Side-chain replacements in a minibinder against a Facklamia MepB family protein

The target is a MepB family protein from Facklamia, possibly a single domain of it: MLVIKSKQMIMTYLKINDWLNEVENIEFENQNSEYEGCSFIYKDALYRARMAKITPKKKGAFVAIWQKGKNGKNEPFSVSDSNERLLIGVREENQTGIFDFPVHILENKGLYKSSRFKGKMGFRLYPSWVDELNETAKKSQKWQNDYFTQLSNE

The starting binder is a 63-residue helical miniprotein: MISVIEFVYIHIDDDPDEFKRLFSEMGFTLEQQLEILEDELGDESDRTPQEKRLIEIYRKAVQ

This is the structural model for those sequences.
């Protein structure tokens, strides 16, 4: 099932980190299958998860970080809790991995909506297995790599 | 329903007016559409002539 792919990656990540028995309120969003979203709580921190998509003919992946707002219009994610985290799963052929970003990093990069930044609808991701990047993409990969965990091959 | 990645890949060669109309039906403003295109299609050096033309049409539309 389409929704199960992100669930499998998230559960693997939780298992590898030995978090599985400590997570609370796991909710998977079946209604928005194109983004395979879910949320959960671990050690009082809210985790929001999304799947990135490999971009055809471009290196790396793109993730949508928007949601429908109250007025039915799409708007960027905003910080709801200072210790919130964003998980982003990526699958490319037989390689899978998870980015685990603290929201303060997302704010500082201007990715999340805040008093300082309007936020963005998405951004590019470069898993550690992507090579032959230009210098701009290498810089992005370098800072993103601090938050990246490559999962086992499937 | 399809992701914005799939939408852009499928429709990139469509008439630009049709592309804008369909993208707008997904709930994005023209400014949001331009932002997504600029991020998704990589930097200028990685873009095809068609991708460059579409982005330029958007840039003029949001001015």
């Amino acid at each position: 099932m389409l929704v199960i792919k992100s669930k499998q990656m998230i559960m693997t990540y939780l298992k590898i980190n030995d978090w599985l028995n400590e997570v609370e309120n796991i909710e998977f969003e079946n209604q928005n299958s194109e983004y395979e979203g879910c949320s959960f709580i671990y050690k009082d921190a809210l985790y929001r998860a999304r799947m990135a998509k490999i971009t055809p003919k471009k290196k790396g992946a793109f993730v949508a970080i928007w949601q429908k707002g109250k007025n039915g219009k799409n708007e960027p994610f905003s910080v709801s809790d200072s210790n919130e985290r964003l998980l982003i799963g990526v699958r490319e052929e037989n390689q899978t991995g998870i980015f685990d970003f603290p929201v303060h990093i997302l704010e500082n990069k201007g990715l999340y909506k805040s008093s300082r930044f309007k936020g963005k609808m998405g951004f590019r991701l470069y898993p550690s297995w992507v090579d032959e990047l230009n210098e701009t993409a290498k810089k992005s990969q370098k800072w993103q790599n601090d938050y990246f965990t490559q999962l086992s091959n499937e | 329903m399809i992701s914005v990645i799939e939408f852009v890949y499928i429709h990139i060669d469509d008439d630009p007016d049709e592309f804008k109309r369909l993208f707008s039906e997904m709930g994005f403003t023209l400014e949001q559409q331009l932002e997504i295109l600029e991020d998704e299609l990589g930097d200028e050096s990685d873009r095809t002539p068609q991708e460059k033309r579409l982005i330029e049409i958007y840039r003029k539309a949001v001015q």

The site combines hydrophobic target side chains, F62 and W66 on strands and M121 on a loop, with basic ones, including K53, K58, K118, K120 and R124. The binder's first helix lies against target K53, T55, P56 and F62. Its third helix runs past target K120 and M121, and the loop leading into that helix meets target W66 and N74.

Every verdict on binding here comes from a predicted interface, so structures and outcomes alike are computed, not measured. Each step makes a replacement in the current lead, which at first is the starting design.

1. D39I is predicted to diminish binding sharply. In the binder's third helix, D39 rests against target F62 and forms a salt bridge with target K120. Isoleucine might suit the aromatic ring, but it cannot pair with the lysine, and the variant has no reliable placement on the target. The lost charge is a likely cause.

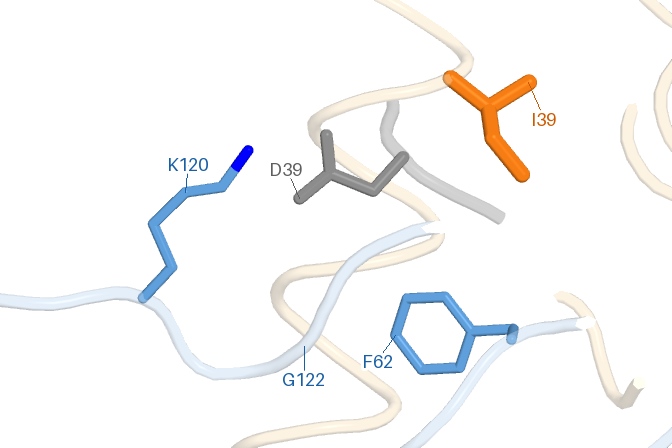
D39I is overlaid on the earlier design's pose, with the old side chain in gray, the new one in orange and target F62, K120 and G122 in blue. These views use one predicted model apiece and draw its polar contacts as dashes; only those that persist from model to model count as bonds in the text.

2. With Q32P, computed binding goes down steeply. Binder Q32 hydrogen-bonds to the backbone of target N74 and leans on target M121. Proline cannot supply that bond and may also distort the third helix. No convincing complex emerges, so the two effects cannot be separated.

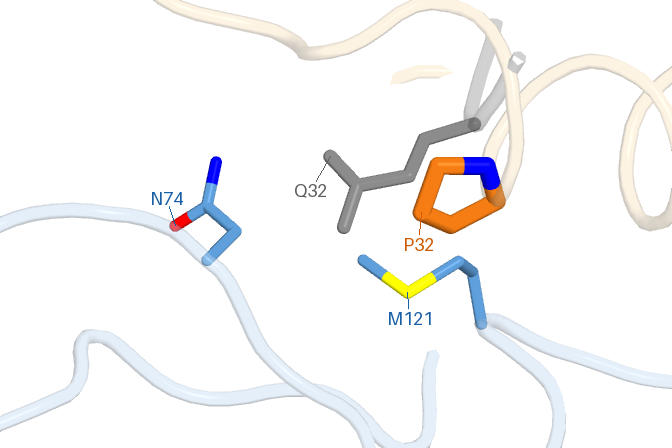
Q32P is laid onto the earlier design's pose beside target N74 and M121.

3. Q32G also gives a far poorer predicted binder, with no dependable pose. Glycine removes the side chain without imposing proline's ring, which suggests that the glutamine's contacts with target N74 and M121 matter. Both replacements are poor helix formers, however, so a weakened helix remains a possible explanation.

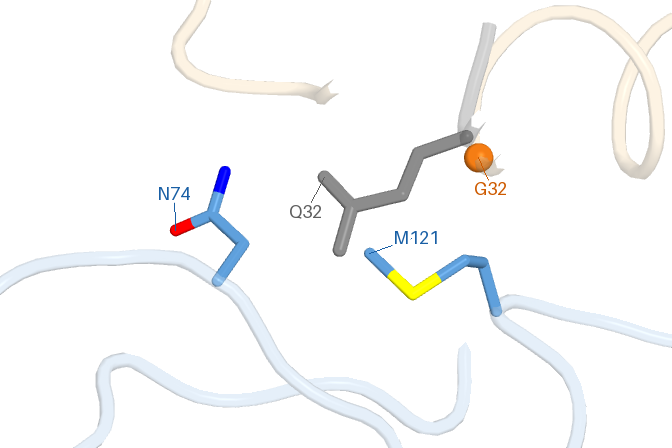
Q32G is shown with target N74 and M121.

4. F28I underperforms badly in silico. From the loop before the third helix, binder F28 nestles against target W66, N74 and M121. With isoleucine, the binder's placement becomes uncertain. Hydrophobicity alone seems insufficient here, perhaps because a short, branched side chain cannot cover the same surface as a flat ring.

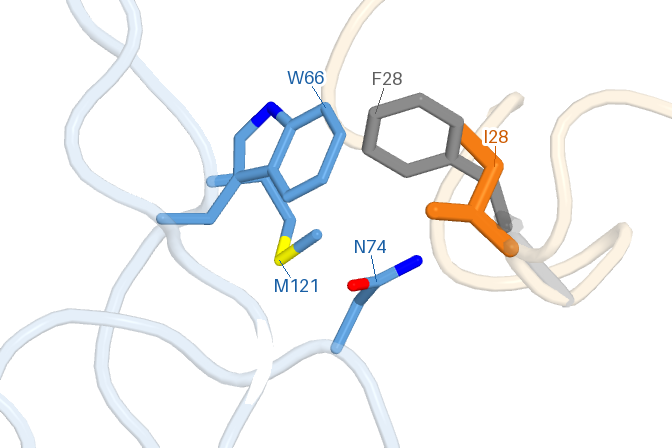
F28I appears among target W66, N74 and M121.

5. Predicted binding is greatly reduced by E51Q. Binder E51, in the fourth helix, forms a salt bridge with target K58. Glutamine keeps roughly the same shape but drops the charge, and the variant cannot be placed with confidence. It is tempting to blame the missing ion pair, though a single replacement cannot establish that.

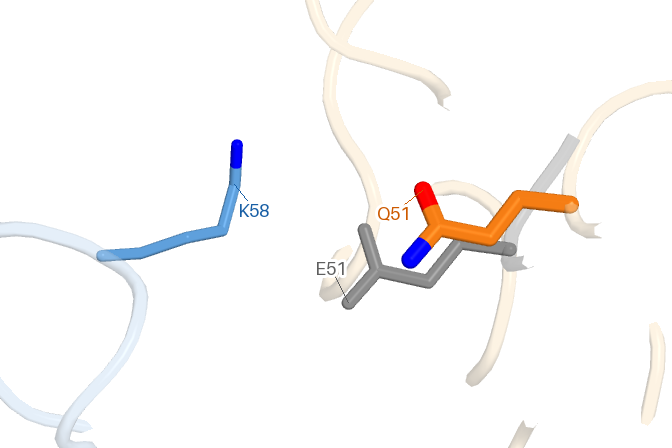
E51Q is shown with target K58.

6. I36P makes a much poorer predicted binder. Binder I36 sits within the third helix, in hydrophobic contact with target M121. Proline lacks the amide hydrogen that a helix needs, so it probably disturbs neighboring interface residues as well as giving up the isoleucine's packing. No trustworthy bound arrangement is found.

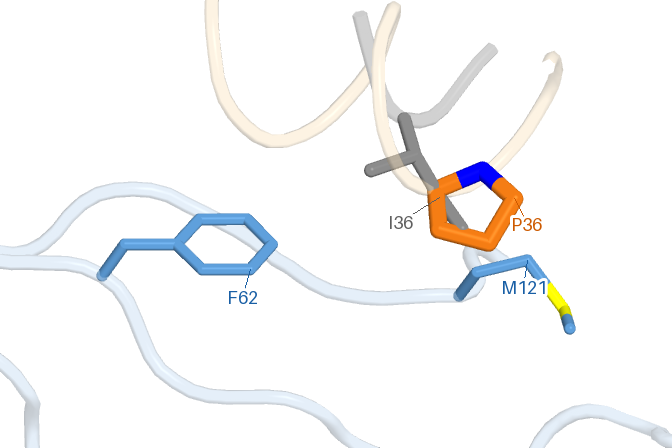
I36P is drawn alongside target F62 and M121.

7. E51W leaves predicted binding essentially unchanged. The salt bridge to target K58 disappears, and tryptophan makes no consistent contact in its place. Elsewhere, binder E40 gains a salt bridge with target R124, binder Y9 shifts from target P56 to T55, and binder E35 and D39 lose their packing against target M121 and F62, respectively. The bridge to K58 is therefore dispensable in this variant. The new ion pair may compensate, but the contacts do not really explain why glutamine fares so much worse. The current lead keeps E51.

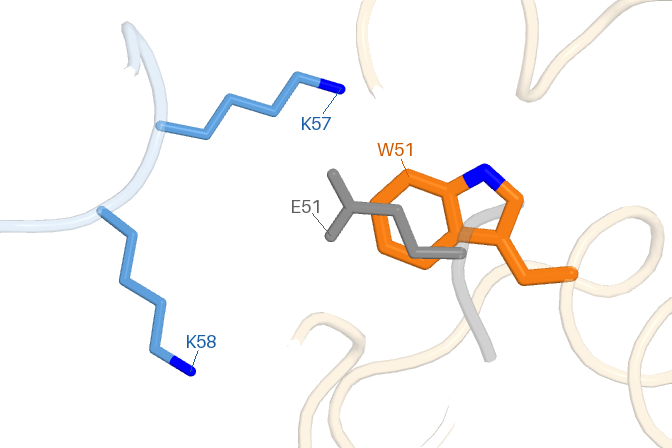
E51W is shown with target K57 and K58.

8. I2L makes no appreciable difference to computed binding. Binder residue 2 lies in the N-terminal loop and only grazes target E34, whether it is isoleucine or leucine. Exchanging similar side chains at the rim apparently alters little, and the replacement is not kept.

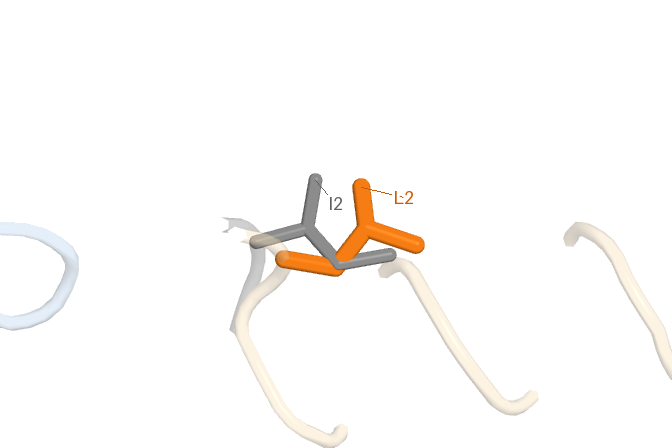
I2L is shown with no target residue near enough to draw.

9. E35Y is predicted to diminish binding severely. Binder E35, on the third helix, lies along target K120 and M121 and hydrogen-bonds to the M121 backbone. The tyrosine variant has no well-defined pose. A bulky neutral ring is probably a poor substitute for a carboxylate so close to the backbone of a lysine-bearing loop.

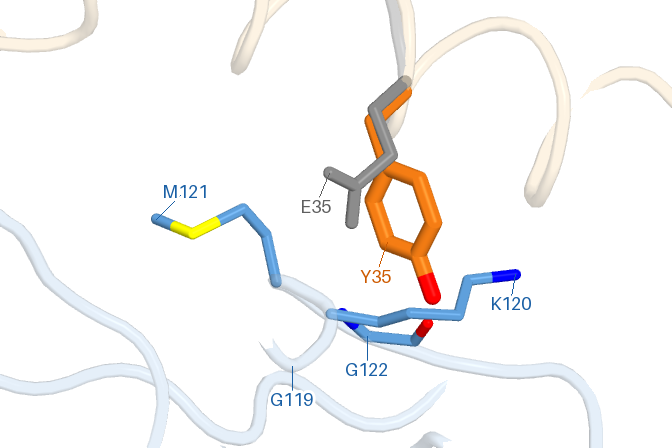
E35Y is superimposed on the earlier design's pose, next to target G119, K120, M121 and G122.

10. With I5M, computed binding stays about level. Binder I5, in the first helix, touches target K53, T55 and F62. Methionine keeps K53 and F62 but trades T55 for target P56, while binder L41 picks up a contact with target K58. This patch seems to accommodate a longer, flexible hydrophobic chain without rewarding it, and the starting design remains the current lead.

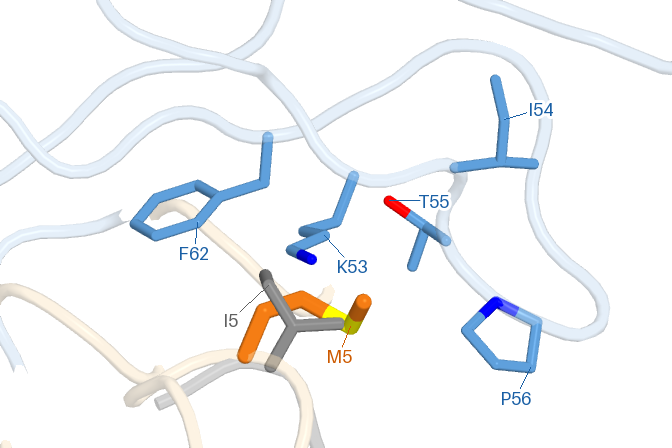
I5M is seen against target K53, I54, T55, P56 and F62.

11. E35D is predicted to boost binding. Aspartate preserves the packing against target K120 and M121 and the hydrogen bond to the M121 backbone, and adds a salt bridge with K120. One helical turn along, binder D39 gains a contact with target F123 and a backbone hydrogen bond with target R124. Shortening the side chain by a methylene appears to position the same charge better and let the helix settle against the target. D35 is carried forward in the current lead.

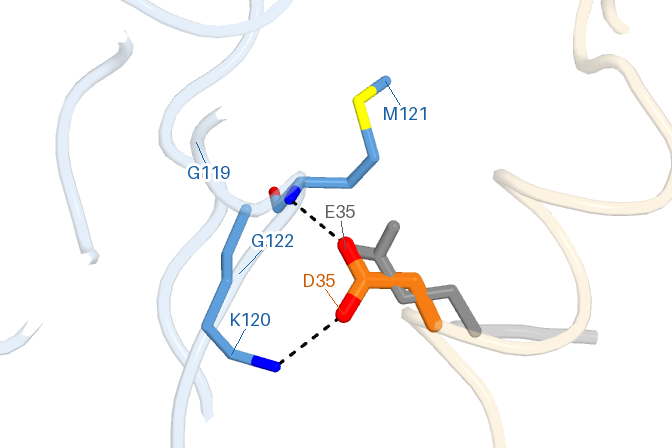
E35D is shown beside target G119, K120, M121 and G122.

12. D39I, now made alongside D35, again sends computed binding far down. In the current lead, binder D39 touches target F62 and F123, pairs with target K120 and has the backbone hydrogen bond with target R124. Isoleucine once more leaves the complex poorly defined. The salt bridge from binder D35 to the same lysine evidently does not make D39 redundant.

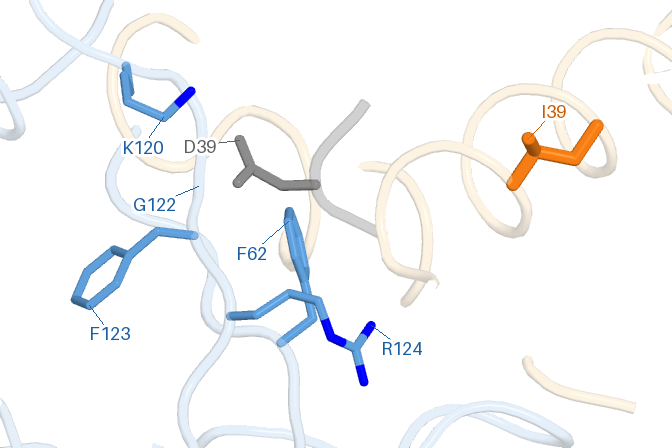
D39I is laid onto the earlier design's pose, with target F62, K120, G122, F123 and R124.

13. D43P underperforms the current lead in silico. Binder D43, in the loop after the third helix, hydrogen-bonds to target N134. Proline gives up that bond and rests against target T136 instead. The nonpolar contact seems not to repay the polar one, and proline may also restrict the shape of the loop.

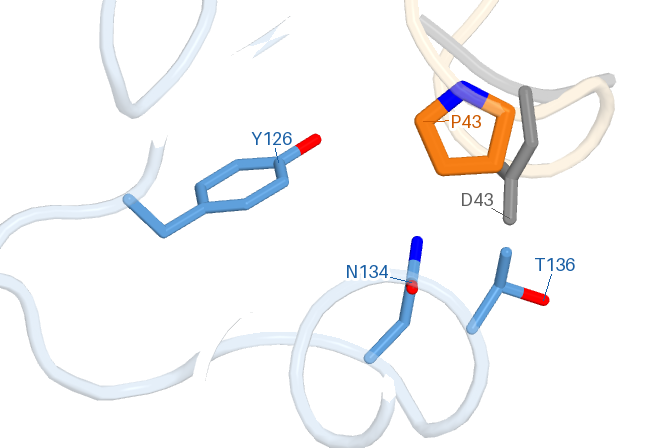
D43P appears with target Y126, N134 and T136.

14. Predicted binding is heavily reduced by F28E. The phenyl ring that lies against target W66, N74 and M121 gives way to a carboxylate, and no reliable pose remains. Although acids suit the target's lysines, placing a charge against tryptophan and methionine probably costs hydration with little in return.

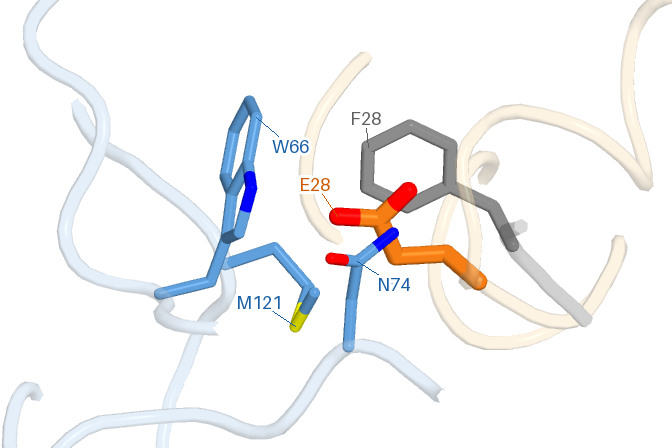
F28E is overlaid on the earlier design's pose near target W66, N74 and M121.

15. F28H is a poorer predicted binder, though the drop is less severe. Histidine retains the contact with target W66 and hydrogen-bonds to target N74, but loses phenylalanine's packing against N74 and target M121. A flat ring seems to preserve part of the fit, while this smaller, more polar one leaves hydrophobic surface uncovered. The current lead keeps F28.

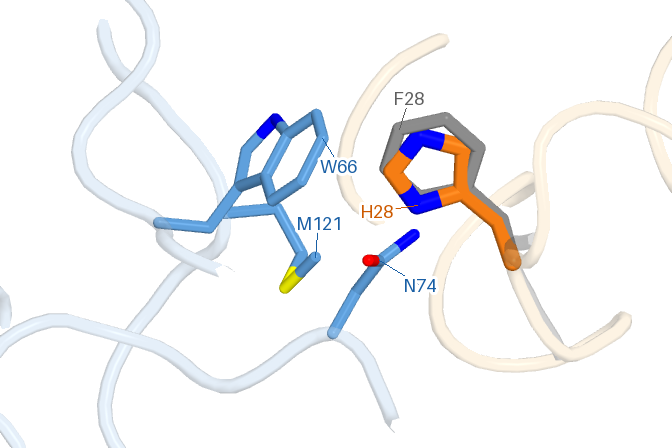
F28H is drawn with target W66, N74 and M121.

16. With I5V, computed binding goes up. Valine touches target K53, T55 and F62 just as isoleucine does, so the differences lie elsewhere. Binder V4 gains a contact with target F62, and binder I36 with target W66. Meanwhile, binder S3 loses its contact with target K53, and binder M26 its backbone hydrogen bond to target N74. Trimming the side chain may let the binder sit more snugly against the aromatic residues. V5 joins D35 in the current lead.

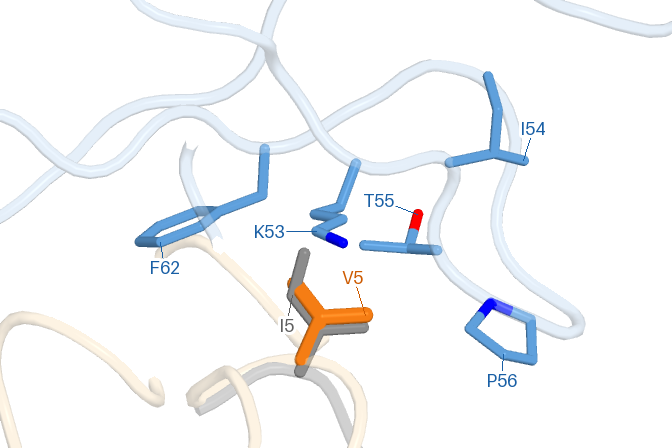
I5V is shown against target K53, I54, T55, P56 and F62.

17. Predicted binding is about the same after E31Y. Binder E31, in the third helix, forms a salt bridge with target K118. Tyrosine lies against that lysine instead, and the backbone hydrogen bond between binder M26 and target N74 returns. The gains and the loss appear to balance, and the current lead retains E31.

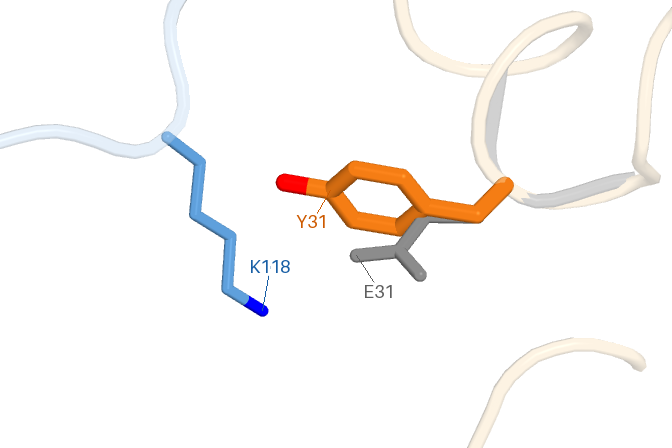
E31Y is seen beside target K118.

18. F28Y underperforms by a wide margin in silico. Tyrosine still meets target W66 and M121, but the contact with target N74 is lost, as is the backbone hydrogen bond between binder D39 and target R124. Since only a hydroxyl has been added, the likely reading is that this niche has no room or partner for it, and that the disturbance spreads along the interface. The replacement is dropped.

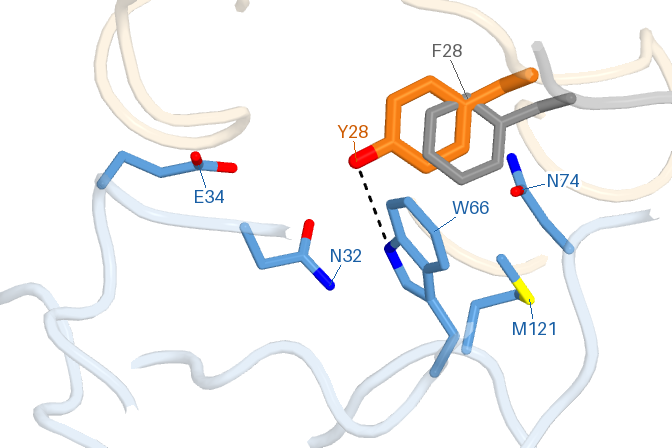
F28Y is shown among target N32, E34, W66, N74 and M121.

The best design overall carries E35D and I5V, and is a far better predicted binder than the start, with a confidently modelled interface: MISVVEFVYIHIDDDPDEFKRLFSEMGFTLEQQLDILEDELGDESDRTPQEKRLIEIYRKAVQ

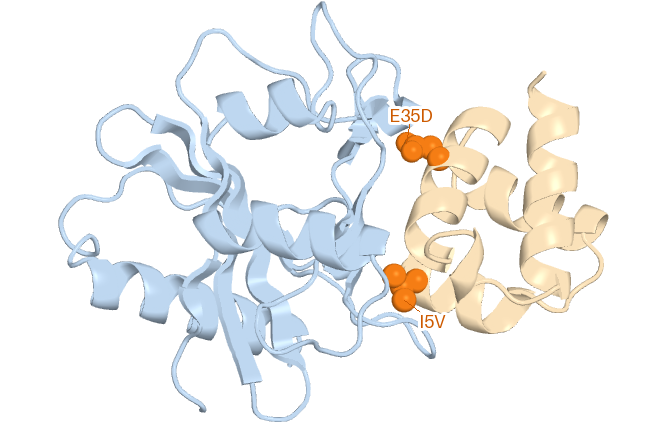
The final complex is shown with the target in pale blue, the binder in pale orange and the side chains changed by I5V and E35D as orange spheres.

The predictions favor an interface built on the binder's third helix and the loop before it. Binder position 28 is best served by phenylalanine against target W66, N74 and M121. Histidine is poorer there, and isoleucine, glutamate and tyrosine are much poorer. At binder positions 35 and 39, the preference is for short acidic side chains that pair with target K120, and against bulky or hydrophobic substitutes. Binder Q32 supplies a hydrogen bond to the backbone of target N74, while binder I36 provides hydrophobic contact with target W66 and M121. Proline at either position, or glycine at 32, is strongly disfavored.

Around this core, the predictions favor a small, branched hydrophobic residue at binder position 5, facing target K53, T55 and F62. At binder position 43 they prefer aspartate, which hydrogen-bonds to target N134 and T136 in the final model, over proline. Binder positions 2 and 31 accept the replacements tried without predicted gain. Binder position 51 tolerates tryptophan but not glutamine, for unclear reasons, so the glutamate facing target K58 is the cautious choice.